Mutating a minibinder against a Burkholderiales copper-binding protein

The target is a copper-binding protein from Burkholderiales, or possibly one domain of it.

Target sequence: MKWVFAFLLCGVSMGTVQAHNHAHSHGAGHEAAAPAATDEWVDGEVRKLELAAGKVQLKHGPIKHMDMPPMTMVFHVKEPALLNGLQVGDKLKFRVVREGGKFMVTEIQR

Starting binder: SSALLTLRDKNGKIYEFKYEKDAENIDNGKVEDPDAEDYRIASAYLDPKTGKFMIVITDKDDNVVLILSGTNYANDEASASKDGITVTIRVLPQ

Here is the predicted structure of the unmutated complex.
Amino acid sequence: MKWVFAFLLCGVSMGTVQAHNHAHSHGAGHEAAAPAATDEWVDGEVRKLELAAGKVQLKHGPIKHMDMPPMTMVFHVKEPALLNGLQVGDKLKFRVVREGGKFMVTEIQR
Amino acid sequence: SSALLTLRDKNGKIYEFKYEKDAENIDNGKVEDPDAEDYRIASAYLDPKTGKFMIVITDKDDNVVLILSGTNYANDEASASKDGITVTIRVLPQ
Repeated sequence: MKWVFAFLLCGVSMGTVQAHNHAHSHGAGHEAAAPAATDEWVDGEVRKLELAAGKVQLKHGPIKHMDMPPMTMVFHVKEPALLNGLQVGDKLKFRVVREGGKFMVTEIQR
Repeated sequence: SSALLTLRDKNGKIYEFKYEKDAENIDNGKVEDPDAEDYRIASAYLDPKTGKFMIVITDKDDNVVLILSGTNYANDEASASKDGITVTIRVLPQ
């Protein structure tokens, strides 16, 4: 009768395979710090700004890497400067991760 | 649009919320109980065409407590359980 949540947490790192000594392929070990996932740009519209708290409410499009449909939520920003020059009603693209238990905006493109 | 949400926590305590999209403040089932958890409904998604839904629950500091989702949204109602917590949502007539 009741659904247990179908939350798919897919945090698989692509760069964990290293240190193989193959004569035909040298792994890209020099770039071992490659990001675990492809960065996604998400559509957003600014609904509310709380600059002193480093928070922004965004009406956002789908967030594919989080299996998240369009929603309106409060995001914390990685750096307060990301909010500089934003106004309510602005349409933007942003990148987001789960960090410290919160939804964290890491980049904004206007 | 508005909805009523009922949350039953692990201890059997029941919280009631009235969720209004785009409202300045989300109701947290204003229970005057010093031992009550300070849950907030951060956002809800409901798609009557597919039956998909998602509910994001946070504390007062925007820490994610629970994300519940499923595909059983029908007849203006949905429910899901995770970790001993059950949430029911009922969309109100306009």

Every structure and change in binding here is a computational prediction, not a measurement.

1. The first mutation is p.Asp62Glu, in a binder loop where the aspartate forms a salt bridge with target Lys55 and a hydrogen bond with target His76. When it is introduced, predicted binding weakens, so the starting design remains the parent. Glutamate keeps the salt bridge but trades His76 for target Val74, and the binder shifts. The loop may have little room for a longer side chain.

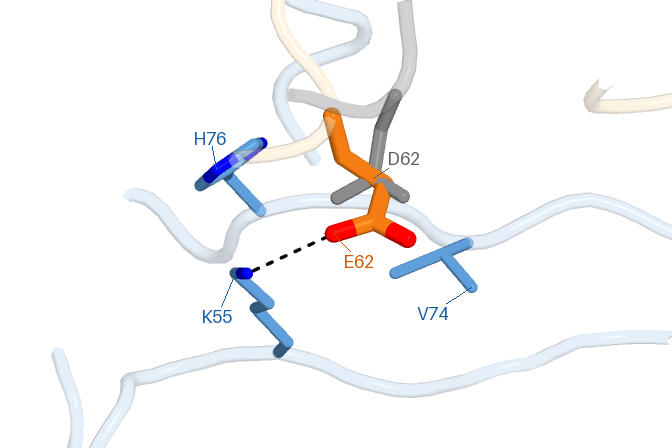
The p.Asp62Glu site, with the old side chain in gray, the new one in orange, and target Lys55, Val74 and His76 in blue. Each close-up shows one of several predicted models, with close polar atoms joined by dashes; the text counts only contacts that most of the models share.

2. This design combines p.Glu24His, p.Tyr45Val and p.Ala80Tyr. Only Tyr45, on strand 4, has steady contacts, lying against target Pro69, Pro70 and Met71. With these mutations, the binder's modelled hold loosens sharply. Val45 misses Pro70, and the other two still make no steady contact. Aromatic rings stack well on proline, so losing the ring is a plausible cause, though it is not isolated.

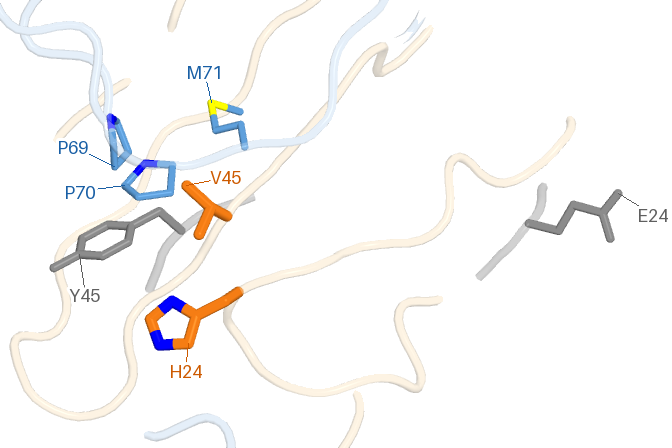
The p.Tyr45Val and p.Glu24His sites with target Pro69, Pro70 and Met71, the old binder overlaid on the new pose.

3. Next come p.Glu24Ser, p.Asp61Leu and p.Asn63Tyr. Binder Glu24 has no steady partner, while Asn63 and the Asp61 backbone hydrogen-bond to target Lys102. In this variant, predicted recognition is poorer. The Leu61 backbone bonds to target Lys55 instead, Tyr63 merely rests against Lys102, and binder Asp62 leaves target His76. Two bulkier residues may unsettle the loop.

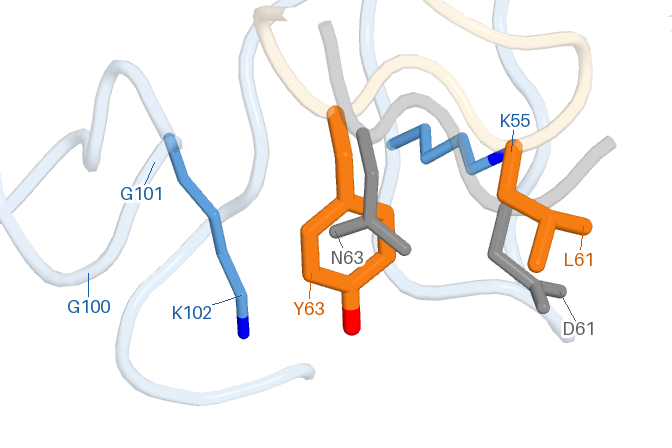
The p.Asn63Tyr and p.Asp61Leu sites with target Lys55, Gly101 and Lys102.

4. Here p.Val64Ala accompanies p.Ile85Val. Loop residue Val64 touches target Arg98 and Phe103 and pairs backbone to backbone with target Gly101; Ile85, on strand 8, has no steady contact. Relative to the parent, this design is predicted to bind better, and both mutations are carried forward. Ala64 gives up Arg98 but keeps its other partners, and the binder resettles, forming hydrogen bonds from Asp27 to target Thr72 and from the Asp61 backbone to target His76. A smaller residue may seat the loop better, although the two mutations cannot be separated.

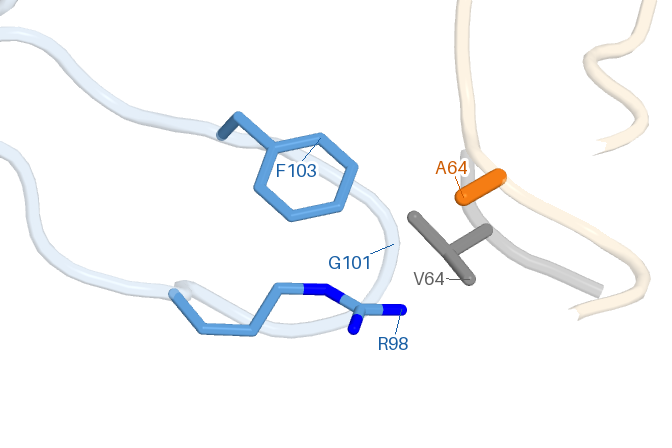
The p.Val64Ala site with target Arg98, Gly101 and Phe103.

5. The mutations are p.Tyr45His, p.Met54Tyr and p.Asn63Gln. Binder Tyr45 and Met54, the latter on strand 5, cover the target's Met68 to Met71 stretch, while Asn63 meets target Gly101 and Lys102. If all three are made, the binder is expected to bind far worse. His45 bonds to the target Pro70 backbone and Tyr54 reaches target Asp67, but Gln63 lacks the Lys102 hydrogen bond and binder Val56 leaves Met71. More polar rings may suit this greasy patch poorly.

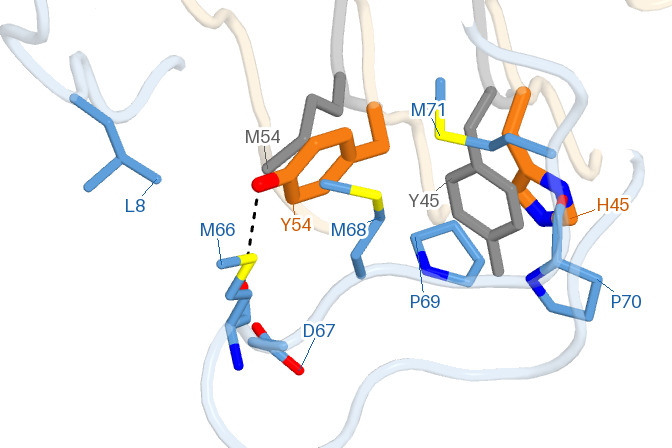
The p.Met54Tyr and p.Tyr45His sites with target Met66 through Met71, the old binder overlaid on the new pose.

6. This design pairs p.Glu24Gln with p.Asn25Gln. Binder Glu24 grazes target Lys59, and Asn25, on strand 3, has no steady partner. When the pair enters the parent, computed binding is weakened. The glutamines only brush the target around Arg47 and Gln57, and binder Asp27 loses its bond to target Thr72. The cost may be indirect, arising from the shifted pose.

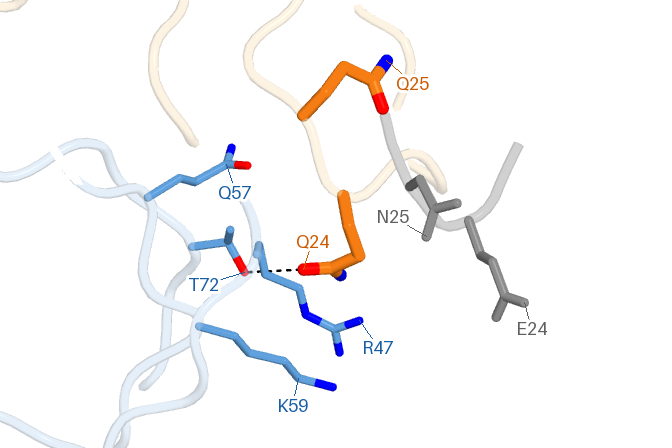
The p.Asn25Gln and p.Glu24Gln sites with target Arg47, Gln57, Lys59 and Thr72, the old binder overlaid on the new pose.

7. On strand 5, p.Val56Leu lengthens a side chain that sits against target Met71 and Met73. With leucine, the predicted hold loosens. Leu56 keeps Met73 but exchanges Met71 for target Phe103, and the bond from binder Asp27 to target Thr72 goes. Compact, strand-favoring valine probably fits without displacing the binder.

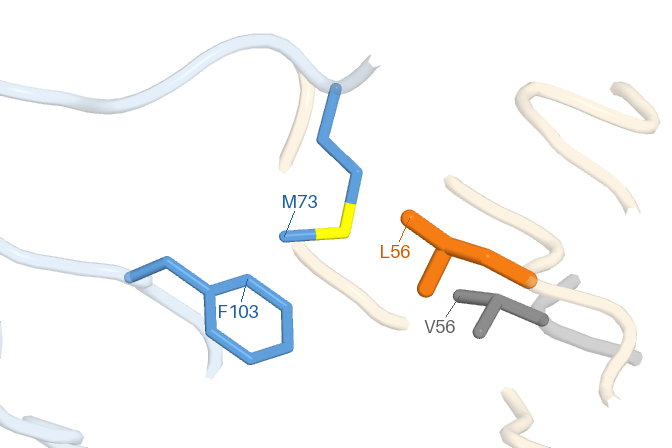
The p.Val56Leu site with target Met73 and Phe103, the old binder overlaid on the new pose.

8. Now p.Ile26Asp, p.Lys52Gln and p.Ile67Phe come together. Binder Ile26 has no steady contact, Lys52 grazes target Asp67, and Ile67, on strand 6, skims target Arg98 and Phe103. In this variant, modelled recognition is much poorer. Phe67 lies against target Met68, Arg98 and Phe103, the other two engage nothing steadily, and binder Asn63 leaves target Gly101. These contacts do not explain so large a loss.

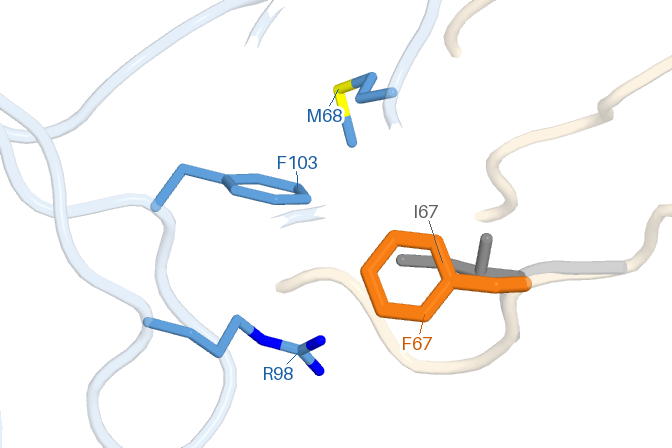
The p.Ile67Phe site with target Met68, Arg98 and Phe103, the old binder overlaid on the new pose.

9. This design carries p.Ala44Asp, p.Tyr45Pro and p.Ala64Leu. Binder Ala44 brushes target Met71, Tyr45 covers target Pro69 and Pro70, and Ala64 meets target Gly101 and Phe103. Relative to the parent, it is predicted to bind far worse. Asp44 touches Pro69 and Leu64 adds target Arg98, but Pro45 hardly reaches Pro70, and binder Ser43 loses its bond to the target Thr72 backbone. Proline lacks an amide hydrogen and may distort strand 4, though all three could contribute.

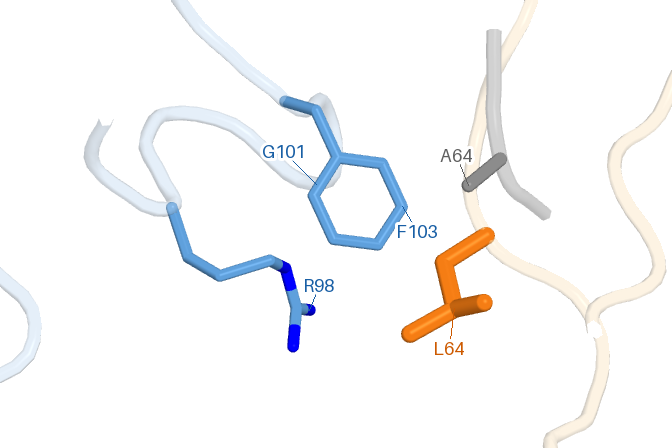
The p.Ala64Leu site with target Arg98, Gly101 and Phe103, the old binder overlaid on the new pose.

10. Here p.Ile26Asp joins p.Val56Leu. Binder Ile26 lacks a steady partner, while Val56 contacts target Met71 and Met73. If both are made, the binder is expected to bind worse. Asp26 gains a salt bridge with target Lys48, but Leu56 again moves from Met71 to target Phe103, which binder Ala64 no longer touches. The new charge pair apparently cannot offset the leucine.

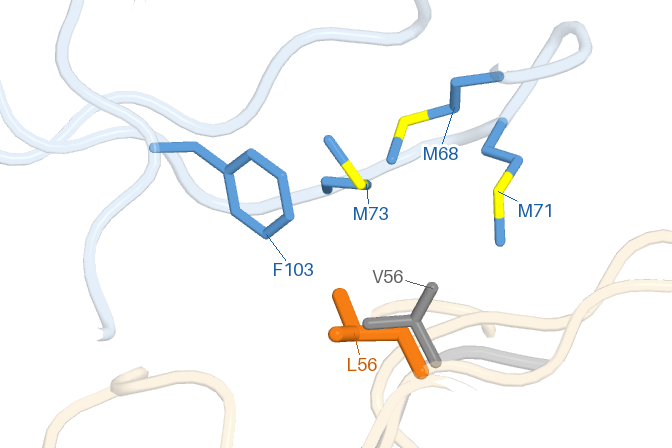
The p.Val56Leu site with target Met68, Met71, Met73 and Phe103.

11. On strand 4, p.Ser43Gly replaces the serine that hydrogen-bonds to the target Thr72 backbone. When it is introduced, predicted binding is greatly weakened. Glycine only skims target Met71 and Thr72, and binder Asp27 loses its Thr72 bond too. The hydroxyl probably holds the binder in register, and glycine may also loosen the strand.

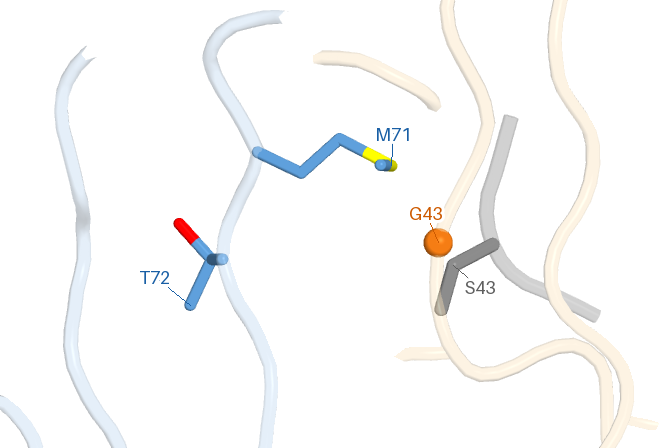
The p.Ser43Gly site with target Met71 and Thr72, the old binder overlaid on the new pose.

12. The next design combines p.Ser43Gly, p.Tyr45Phe and p.Asn63His, at positions that respectively contact the target's Thr72 backbone, its proline pair, and its Gly101 and Lys102. With these, the computed hold loosens greatly. Phe45 still covers the prolines and His63 bonds to the target Gly100 backbone, but both hydrogen bonds to Thr72 are gone. Losing the serine could account for this, since it was so costly alone.

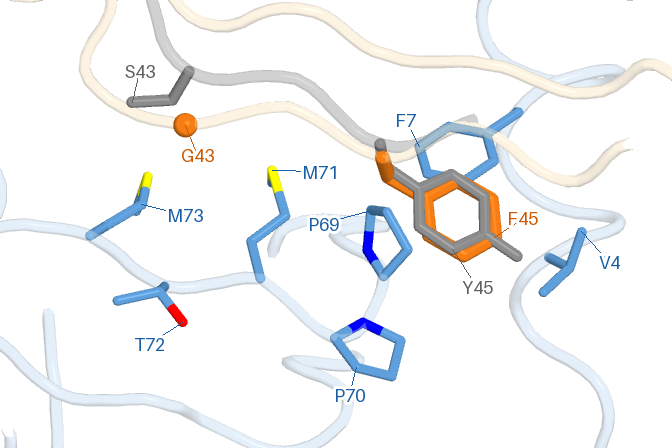
The p.Tyr45Phe and p.Ser43Gly sites with target Pro69 through Met73, the old binder overlaid on the new pose.

13. On strand 5, p.Thr58Phe replaces a threonine with no steady target contact. In this variant, predicted recognition is better, and it becomes the parent. The ring settles against target Met73 and Phe103 without shifting the pose; binder Asn28 gains contact with target Thr72, while binder Val56 gives up Met73. Phenylalanine likely buries hydrophobic surface that threonine cannot reach.

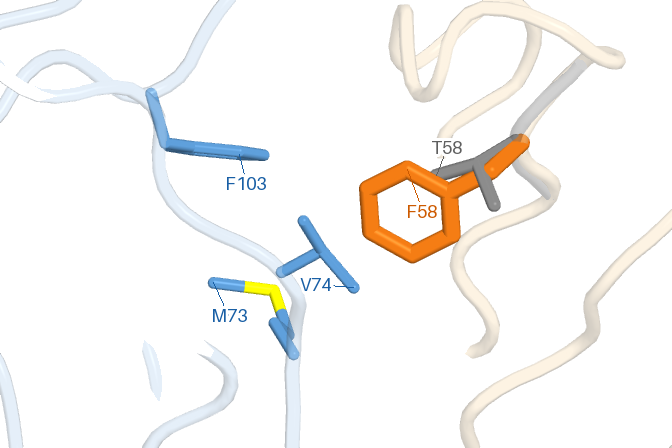
The p.Thr58Phe site with target Met73, Val74 and Phe103, the old binder overlaid on the new pose.

14. The mutation p.Ile67Tyr changes the residue that skims target Arg98 and Phe103. Relative to the parent, it is predicted to bind about the same, and it is not kept. Tyr67 hydrogen-bonds to Arg98 and leans on Phe103, but binder Met54 leaves target Met68, and the binder's Asp61 backbone switches from target His76 to Lys102. Gains and losses may cancel.

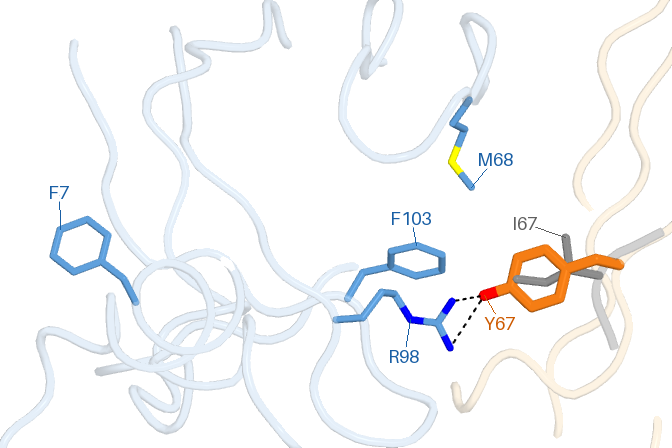
The p.Ile67Tyr site with target Met68, Arg98 and Phe103.

15. This design brings p.Lys13Asp, p.Lys52Arg and p.Asp62Gly. Binder Lys13 has no steady contact and Lys52 grazes target Asp67; Asp62 pairs with target Lys55 and touches Val74, but lies near the target's like-charged Glu50. If these are made, the binder is expected to bind about equally well, so the parent stays. Arg52 forms a salt bridge with Asp67, Gly62 makes only glancing contacts, and binder Phe58 reaches target Val74. Relief from repulsion may help balance the lost Lys55 bridge.

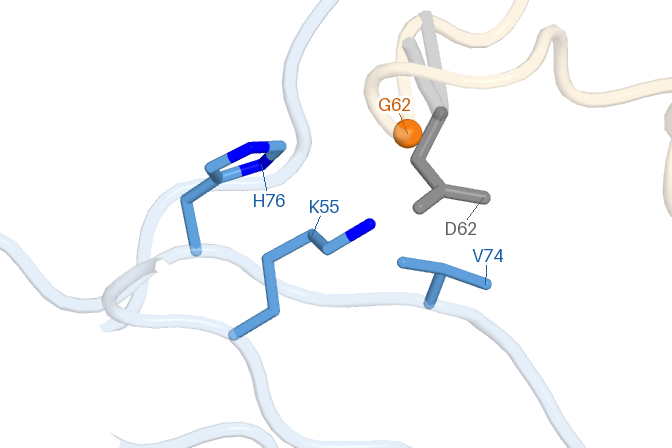
The p.Asp62Gly site with target Lys55, Val74 and His76.

16. Here p.Asp62Gly comes with p.Tyr19Leu and p.Ala74Val. Asp62 has the contacts just described, while binder Tyr19, on strand 2, and Ala74, in a loop, have no steady ones. When the three are introduced, predicted binding improves, and all are kept. Gly62 again only brushes the target, and binder Ile41 and Phe58 both close onto target Val74. Glycine may allow this approach, but it brought no net gain with different companions, so binder Leu19 and Val74 may contribute despite lacking steady contacts.

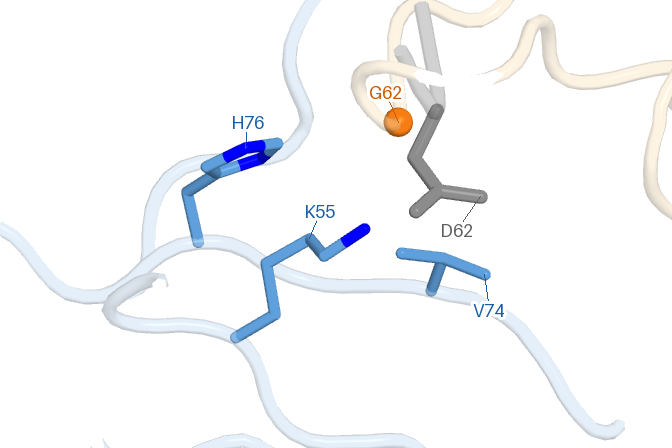
The p.Asp62Gly site in this design, with target Lys55, Val74 and His76.

Design 16 is the best overall, with a confidently modelled interface and far better predicted binding than the start. It carries p.Tyr19Leu, p.Thr58Phe, p.Asp62Gly, p.Val64Ala, p.Ala74Val and p.Ile85Val.

Final binder: SSALLTLRDKNGKIYEFKLEKDAENIDNGKVEDPDAEDYRIASAYLDPKTGKFMIVIFDKDGNAVLILSGTNYVNDEASASKDGVTVTIRVLPQ

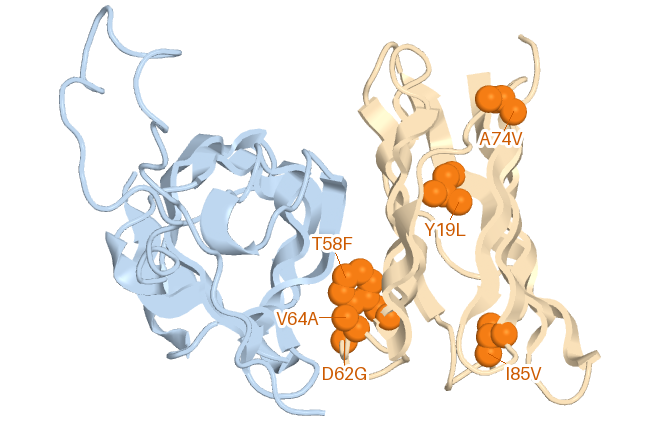
The final complex, with the target in pale blue, the binder in pale orange, and side chains that differ from the start as orange spheres.

The predictions favor a binder whose strands 4 and 5 cover the target's hydrophobic surface: an aromatic ring at 45 over target Pro69 and Pro70, flexible methionine at 54 and compact valine at 56 against the target methionines, and phenylalanine at 58 across target Met73, Val74 and Phe103. The clearest polar anchor is binder Ser43, bonded to the target Thr72 backbone. In the final model, binder Asp27 also pairs with target Arg47, and binder Asn28 bonds to target Gln57 and Thr72.

In the binder loop, they favor small residues at 62 and 64, backbone hydrogen bonds to target His76 and Gly101, and asparagine at 63 for target Lys102, although this evidence comes mostly from combined mutations. They disfavor glycine at 43, leucine at 56, glutamate at 62 and, less certainly, replacing Tyr45. An added salt bridge appears to be a poor trade for disturbing the packing or the bonds to target Thr72.